Student: The target is phosphoribosyl-ATP pyrophosphatase from Candidatus Bathyarchaeota archaeon.

Its sequence: MTLEYLNELFEVIKRRVREKPEGSYVASIVKEGVDRVLGKFGEEAFEFASAVCGSGNKVSEAADLLFHYLIVLAASGIELEDVVKELEGRRRH

The starting nanobody, numbered sequentially along the chain: QLQLVESGGGLVQAGGSMRLSCAASRNYFIDSMGWHRQAPGKQRELVAKIRVNKISYADSVKGRFTISRDNTKNTVYLQMNSLKVEDTAVYYCAARTAYSDGTYWGQGTQVTVSS

Co-folded model of the target and the binder:
């Protein structure tokens, strides 16, 4: 259930990256180029770390970071399923 | 999960002014925010919409209404000037987020313009 929503979100993000519709936040940062996309990701990583160490909303900042991570994946042509398969392949029994 | 909180409606005389506000809960990434209205017996219609790079108005309100947004607070305002009796309606805040294709709606606020 929860993982299914993550896949749905990733599909929305991929459409925004591919189609670049007017008025889309995802499209706007992708249009500015890879430096902008990576910059936003780094910014969210810092905000999440700051929330963990301070009084910020940890869950909200974690969600923002995950969201921007998915944008980086989509903009780089990386499938979320392939990332999960990589981790799955690292299991030991 | 997105909450839209509207404020500012009420009764005003024709020719007067009124300002509506709508705040989106939390710091969501919002693609667009705007206002729609529904007069009795009519369909809901777009009044004004603000997107990342573009503002749109219905022809009937151009020059009289101004939409603005505080980009850091996910709050949108509708300044309504030179109000007419025809502007009487329930005004709804609407938002689209970066997370889905759906539209989120506020509960609406009544604006009544008396002659």
């Amino acid at each position: 259930m929860t993982l299914e929503y993550l896949n749905e979100l990733f599909e929305v993000i991929k459409r925004r990256v591919r189609e670049k519709p007017e008025g889309s936040y995802v499209a706007s940062i992708v249009k500015e180029g890879v430096d902008r996309v990576l910059g936003k990701f780094g910014e969210e990583a810092f905000e999440f770390a700051s929330a963990v160490c301070g009084s910020g909303n940890k869950v909200s900042e974690a969600a923002d970071l995950l969201f921007h991570y998915l944008i980086v994946l989509a903009a780089s042509g990386i499938e979320l399923e392939d990332v999960v398969k990589e981790l799955e392949g690292r299991r030991r029994h | 999960q997105l909450q839209l909180v509207e404020s500012g409606g009420g009764l005003v005389q024709a020719g007067g002014s009124m300002r509506l506000s709508c705040a989106a809960s939390r710091n969501y990434f919002i693609d667009s925010m705007g206002w729609h209205r529904q007069a009795p017996g009519k369909q809901r219609e777009l009044v004004a919409k603000i997107r990342v790079n573009k503002i749109s108005y219905a022809d009937s309100v151009k020059g009289r209404f101004t939409i603005s947004r505080d980009n850091t607070k996910n709050t949108v305002y509708l300044q309504m000037n030179s109000l007419k009796v025809e502007d009487t309606a329930v005004y709804y805040c609407a938002a689209r987020t970066a997370y889905s294709d759906g539209t989120y709606w506020g509960q609406g606020t009544q604006v009544t313009v008396s002659s």

Tutor: The structures and the effect of every swap are computed predictions, not measurements.

Student: What does Arg26Lys do in the binder's CDR1?

Tutor: Arg26 has no lasting contact with the target, and the swap is computed to be neutral. Lysine makes none either, so the starting design remains our reference, the best so far.

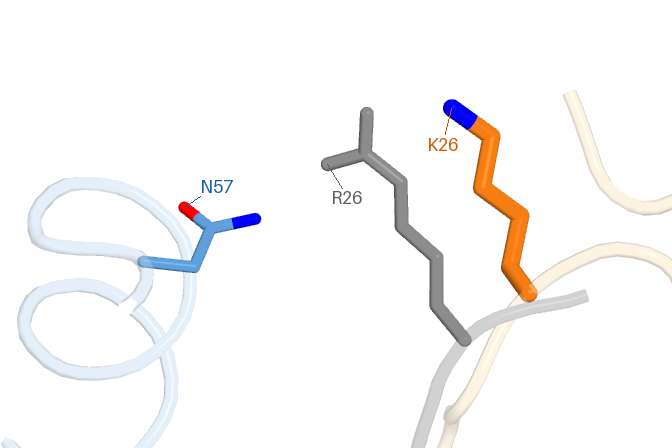
Arg26Lys with target Asn57, showing the old side chain in gray, the new one in orange and the target in blue. Only one of the repeated predictions is pictured each time, with dashes for its possible hydrogen bonds; the text follows the consensus of the predictions, so the two can differ.

Student: What about Phe29Tyr, in the same loop?

Tutor: Phe29 rests against target Tyr25, Asp64, Phe67 and His68. This swap is computed to be favorable, and the variant becomes the reference. Tyrosine stays against Tyr25, Phe67 and His68 and hydrogen-bonds to target Glu44. The gain probably comes from adding a hydroxyl with a polar partner while keeping the aromatic ring.

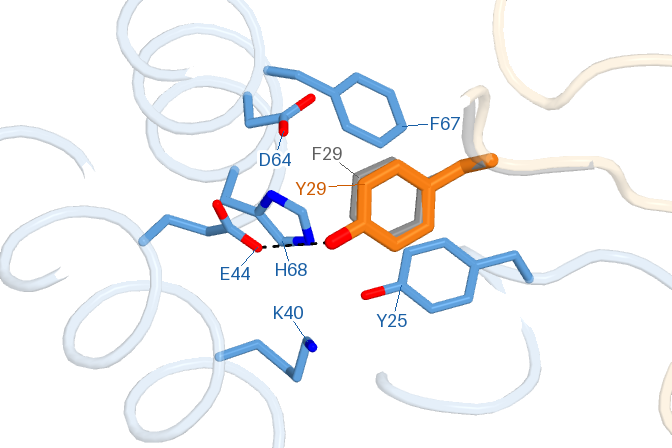
Phe29Tyr among target Tyr25, Glu44, Asp64, Phe67 and His68.

Student: And Arg51Gly/Ala98Ser?

Tutor: Arg51 in CDR2 grazes target Gly23, while Ala98 in CDR3 lies against target Phe67. The pair is computed to be neutral and is not kept. Glycine loses a marginal contact, and serine, still small, meets Phe67 as alanine does.

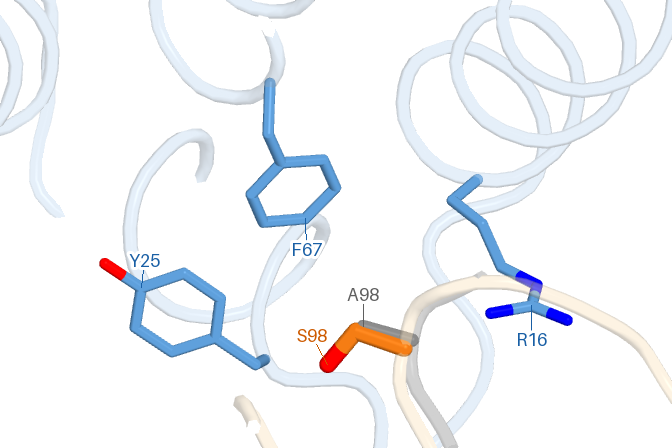
Ala98Ser with target Arg16, Tyr25 and Phe67.

Student: How does Asn53Arg/Tyr99Ile fare?

Tutor: Asn53 in CDR2 brushes target Glu22 and Gly23. Tyr99 in CDR3 presses against target Leu9 and Phe67 and has a backbone hydrogen bond with Tyr5. The variant is computed to be strongly unfavorable and cannot be placed reliably on the target. Losing the ring may matter, but the two swaps are not separated.

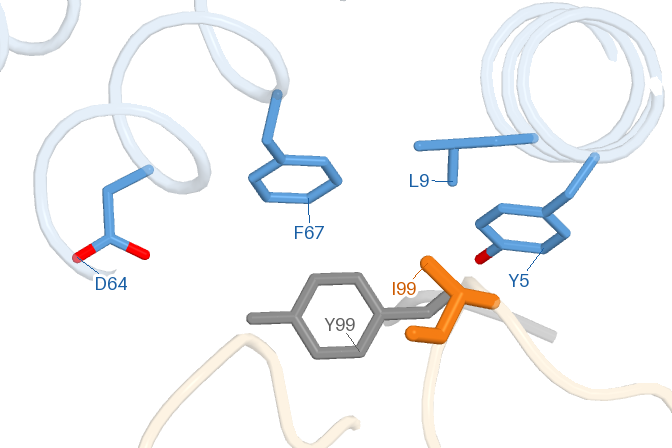
Tyr99Ile, overlaid on the reference pose, with target Tyr5, Leu9 and Phe67.

Student: What happens with Lys54Arg?

Tutor: Lys54 in CDR2 only just reaches target Glu22. The swap is computed to be neutral, so lysine stays. Arginine offers the same charge and the same faint contact.

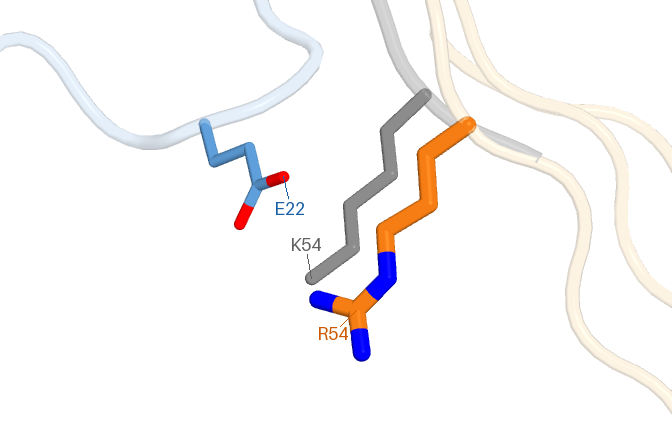
Lys54Arg with target Glu22.

Student: And Asp101Ser, in CDR3?

Tutor: Asp101 forms salt bridges with target Arg15 and Arg16. Serine here is computed to be unfavorable. It hardly reaches those arginines, and the missing negative charge is the likely cost.

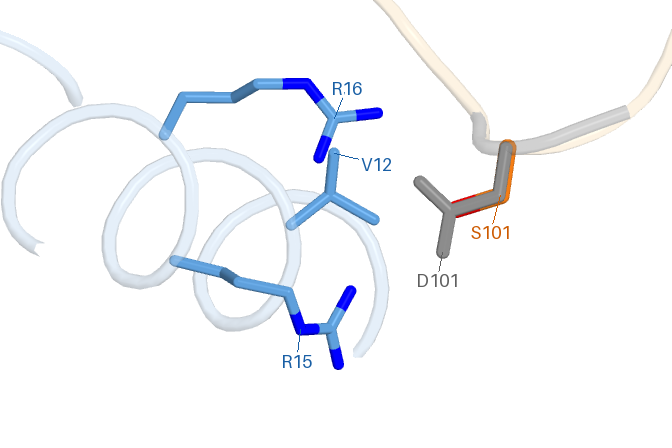
Asp101Ser with target Val12, Arg15 and Arg16.

Student: What about Asp101Glu?

Tutor: Compared with the same salt-bridged aspartate, glutamate is computed to be neutral, and Asp101 stays. The longer side chain still pairs with target Arg15 and Arg16, suggesting that charge matters more than exact length.

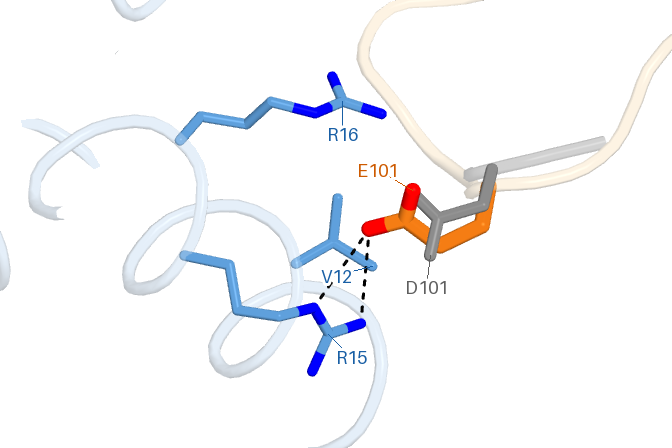
Asp101Glu with target Val12, Arg15 and Arg16.

Student: What does Tyr29Leu/Asp31Gly do to CDR1?

Tutor: Tyr29 sits among the target's aromatic rings and bonds to its Glu44. Asp31 forms a salt bridge with target Arg16, lies against Ser24 and hydrogen-bonds to the backbone of Tyr25. Together the swaps are computed to be highly unfavorable, leaving no dependable pose. Either the lost ring or the lost carboxylate could be responsible, or both.

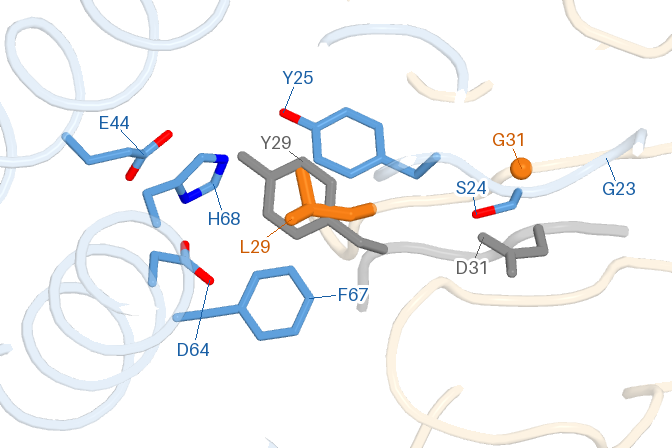
Tyr29Leu/Asp31Gly with target Ser24, Tyr25, Glu44, Phe67 and His68.

Student: How about Tyr99His?

Tutor: Tyr99 covers target Leu9 and Phe67, with its backbone bond to Tyr5. Histidine is computed to be unfavorable. Its contacts are too uncertain to describe, but a smaller, more polar ring plausibly suits this hydrophobic patch less well.

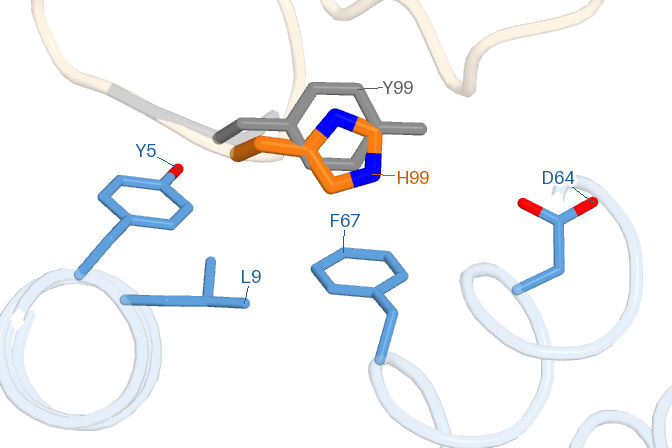
Tyr99His with target Tyr5, Leu9 and Phe67.

Student: And Asp31Pro?

Tutor: Asp31 engages target Arg16, Ser24 and the Tyr25 backbone. This swap alone is computed to be strongly unfavorable, and no trustworthy arrangement emerges. Proline's side chain cannot accept a hydrogen bond, and it may also distort the loop.

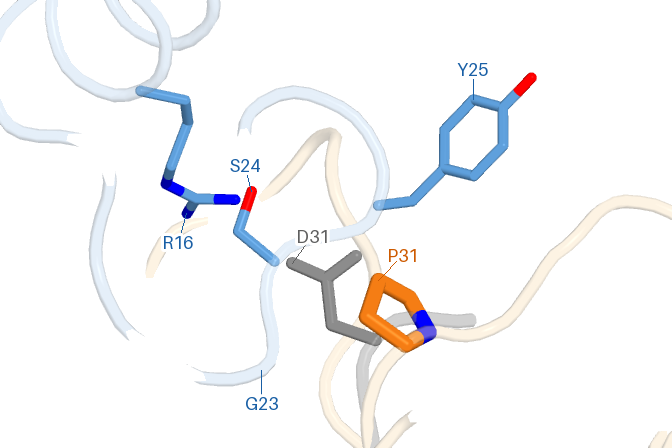
Asp31Pro, overlaid on the reference pose, with target Arg16, Ser24 and Tyr25.

Student: What comes of Asn53Asp/Ser56Thr, in CDR2?

Tutor: Asn53 skims target Glu22 and Gly23, and Ser56 has no consistent partner. The variant is computed to be neutral and is set aside. Asp53 grazes Gly23, and Thr56 remains unengaged. Nearby, binder Arg51 gains a salt bridge with Glu22 while binder Val52 leaves Gly23, changes that may offset each other.

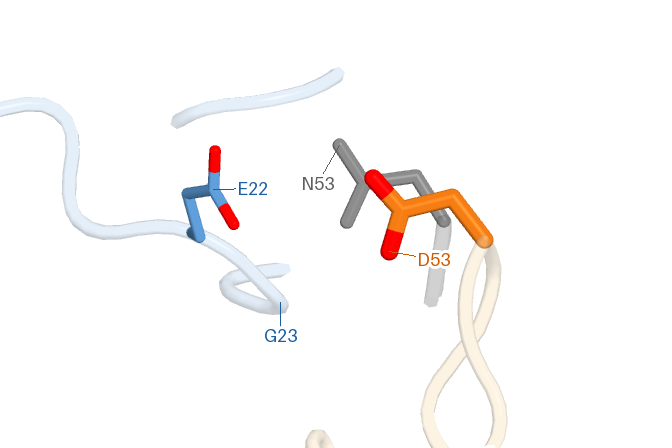
Asn53Asp with target Glu22 and Gly23.

Student: And Val52Tyr?

Tutor: Val52 sits against target Gly23. Tyrosine is computed to be neutral, so valine stays. The larger side chain meets target Ser28 instead, apparently an even trade.

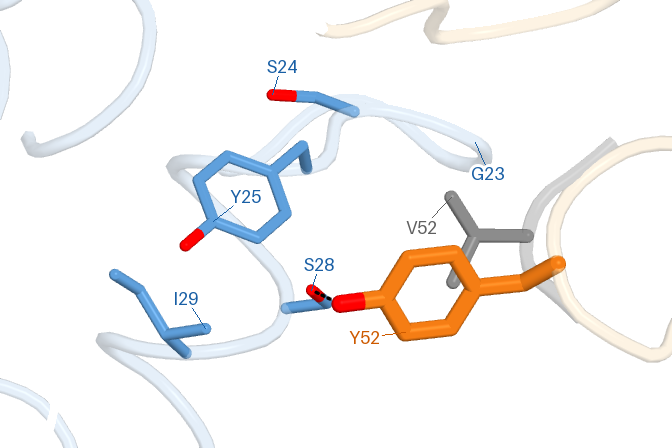
Val52Tyr with target Gly23, Ser24 and Ser28.

Student: How does Arg51Tyr/Ser100Asp compare?

Tutor: Arg51 lightly brushes target Gly23, and Ser100 in CDR3 has a backbone hydrogen bond with target Arg16. The pair is computed to be favorable, and both swaps enter the reference. Tyr51 settles against Gly23 as binder Val52 loses that contact, and Asp100 keeps the backbone bond. Closer packing or extra negative charge near the target's arginines might help, but neither swap can take the credit alone.

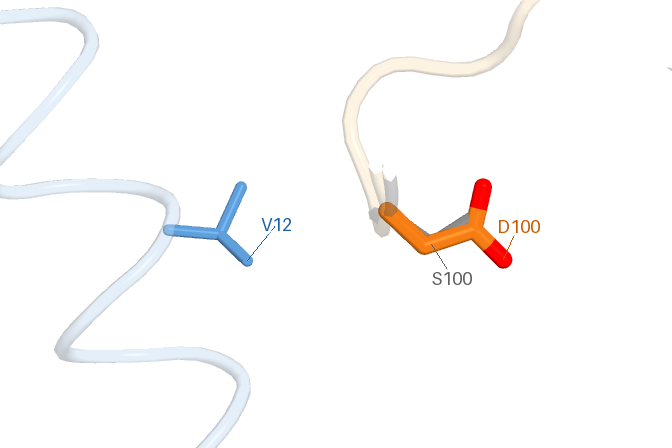
Ser100Asp with target Val12.

Student: What about Asp31Leu/Tyr51Lys?

Tutor: Asp31 still meets target Arg16, Ser24 and Tyr25, while Tyr51 lies on target Gly23. This combination is computed to be highly unfavorable, with no reliable placement. Losing aspartate's polar contacts would fit the proline result, though lysine may contribute.

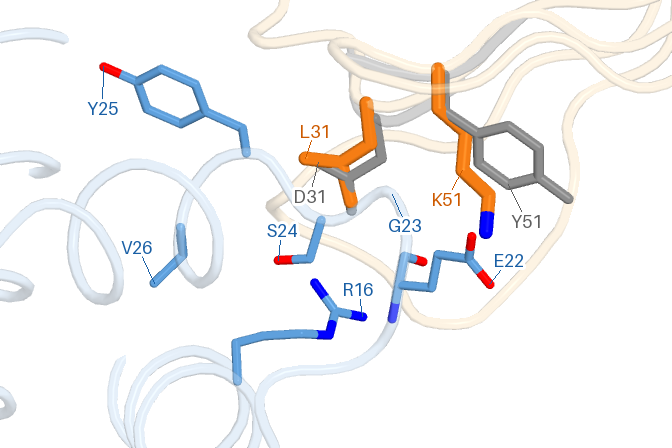
Asp31Leu/Tyr51Lys, overlaid on the reference pose, with target Arg16, Gly23, Ser24 and Tyr25.

Student: And Asp100Gly?

Tutor: Asp100 has the backbone bond with target Arg16. Glycine is computed to be neutral, and aspartate is retained. Gly100 only grazes target Val12 and Arg16, while binder Tyr29 gains a hydrogen bond to target Lys40. A charge at position 100 therefore seems dispensable.

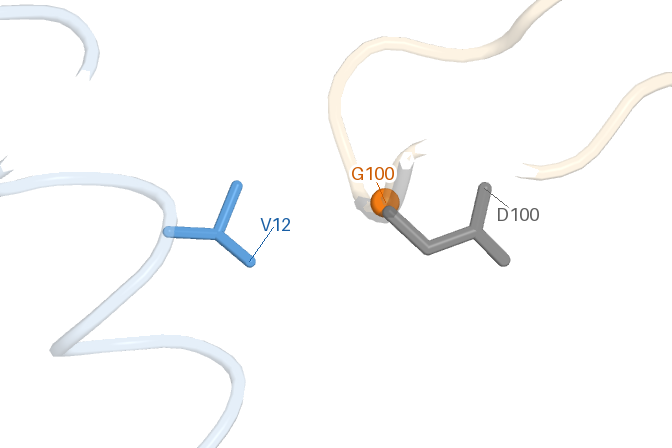
Asp100Gly with target Val12.

Student: What does Asp31Lys/Ala98Trp do?

Tutor: Asp31 pairs with target Arg16 and contacts Ser24 and Tyr25, and Ala98 abuts target Phe67. The variant is computed to be strongly unfavorable, and its pose is uncertain. Lysine could repel Arg16 and tryptophan could crowd Phe67, but their effects cannot be told apart.

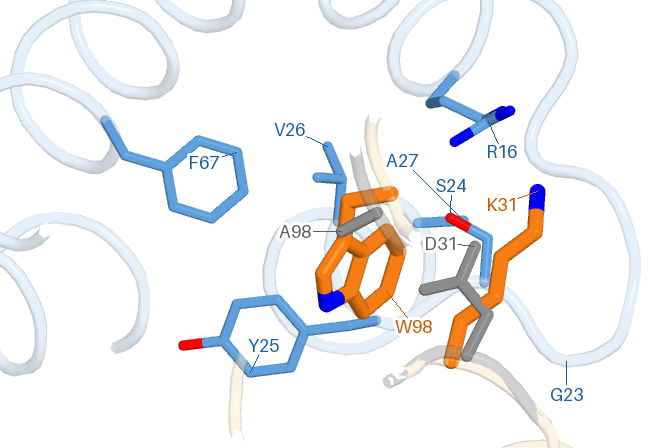
Asp31Lys/Ala98Trp, overlaid on the reference pose, with target Arg16, Ser24, Tyr25 and Phe67.

Student: How about Tyr51Thr?

Tutor: Tyr51 rests on target Gly23. Threonine is computed to be favorable, giving a new reference. It keeps that contact, and binder Val52 returns to Gly23 as well. Perhaps a compact side chain lets both neighbors fit against this target loop.

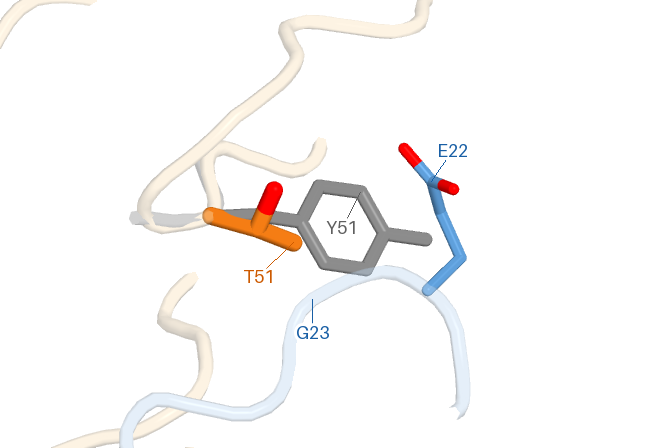
Tyr51Thr with target Glu22 and Gly23.

Student: And Asp31Tyr?

Tutor: In this reference, Asp31 touches target Ser24 and hydrogen-bonds to the Tyr25 backbone. The swap is computed to be highly unfavorable and yields no credible pose. A bulky ring probably cannot reproduce the close approach of a short carboxylate to that backbone.

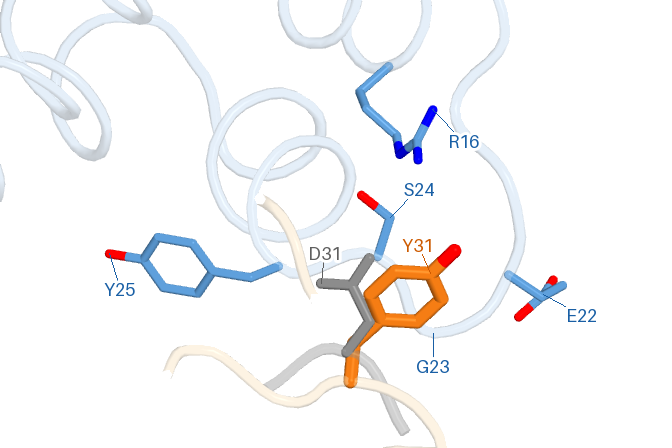
Asp31Tyr with target Arg16, Ser24 and Tyr25.

Student: What happens with Tyr99Leu?

Tutor: Tyr99 lies across target Leu9 and Phe67. Leucine is computed to be unfavorable. It keeps Phe67 and makes a backbone hydrogen bond with target Tyr5, but loses Leu9. Elsewhere in the binder, Tyr29 switches its hydrogen bond from target Glu44 to Asp64, Thr97 gains a backbone bond with target Arg16, and Val52 leaves target Gly23. These shifts blur the cause, but hydrophobicity without tyrosine's reach seems insufficient.

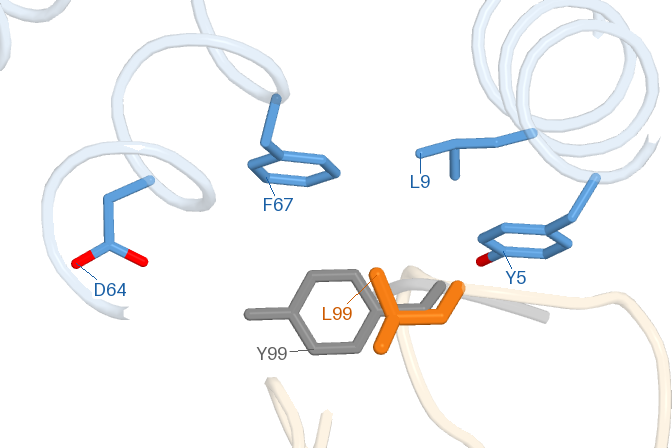
Tyr99Leu with target Tyr5, Leu9, Asp64 and Phe67.

Student: Which design ranks highest overall?

Tutor: The one carrying Phe29Tyr/Arg51Thr/Ser100Asp. It is computed to be far more favorable than the start, with moderate confidence in the predicted interface.

Its sequence: QLQLVESGGGLVQAGGSMRLSCAASRNYYIDSMGWHRQAPGKQRELVAKITVNKISYADSVKGRFTISRDNTKNTVYLQMNSLKVEDTAVYYCAARTAYDDGTYWGQGTQVTVSS

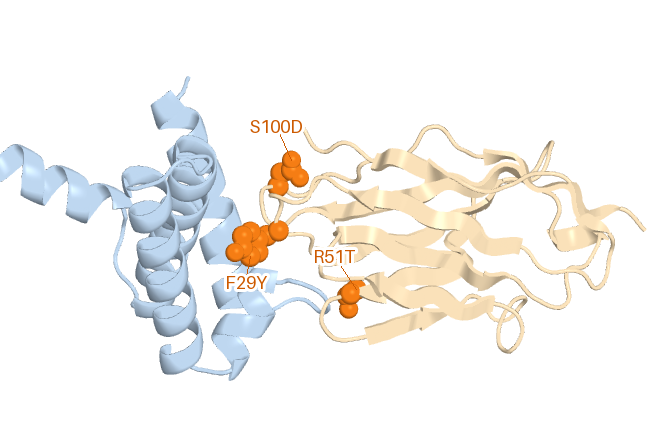
The whole final complex, with the target in pale blue, the binder in pale orange and the Phe29Tyr/Arg51Thr/Ser100Asp side chains as orange spheres.

Student: So what does this target want from a binder?

Tutor: The predictions favor an interface carried by aromatic and acidic side chains in CDR1 and CDR3. Binder position 29 prefers tyrosine, which meets target Tyr25, Phe67 and His68 and bonds to Glu44. Position 99 also prefers tyrosine, spanning target Leu9 and Phe67. Position 31 favors aspartate against target Ser24 and the Tyr25 backbone, and position 101 takes either aspartate or glutamate opposite target Arg15 and Arg16.

Around that core, they favor threonine at binder position 51, beside target Gly23, and accept a small residue at 98. Positions 26, 52, 54, 56 and 100 tolerate the swaps tried. The predictions argue against removing the charge at 101, putting a smaller side chain at 99 and, above all, replacing Asp31, since every variant lacking it fares far worse.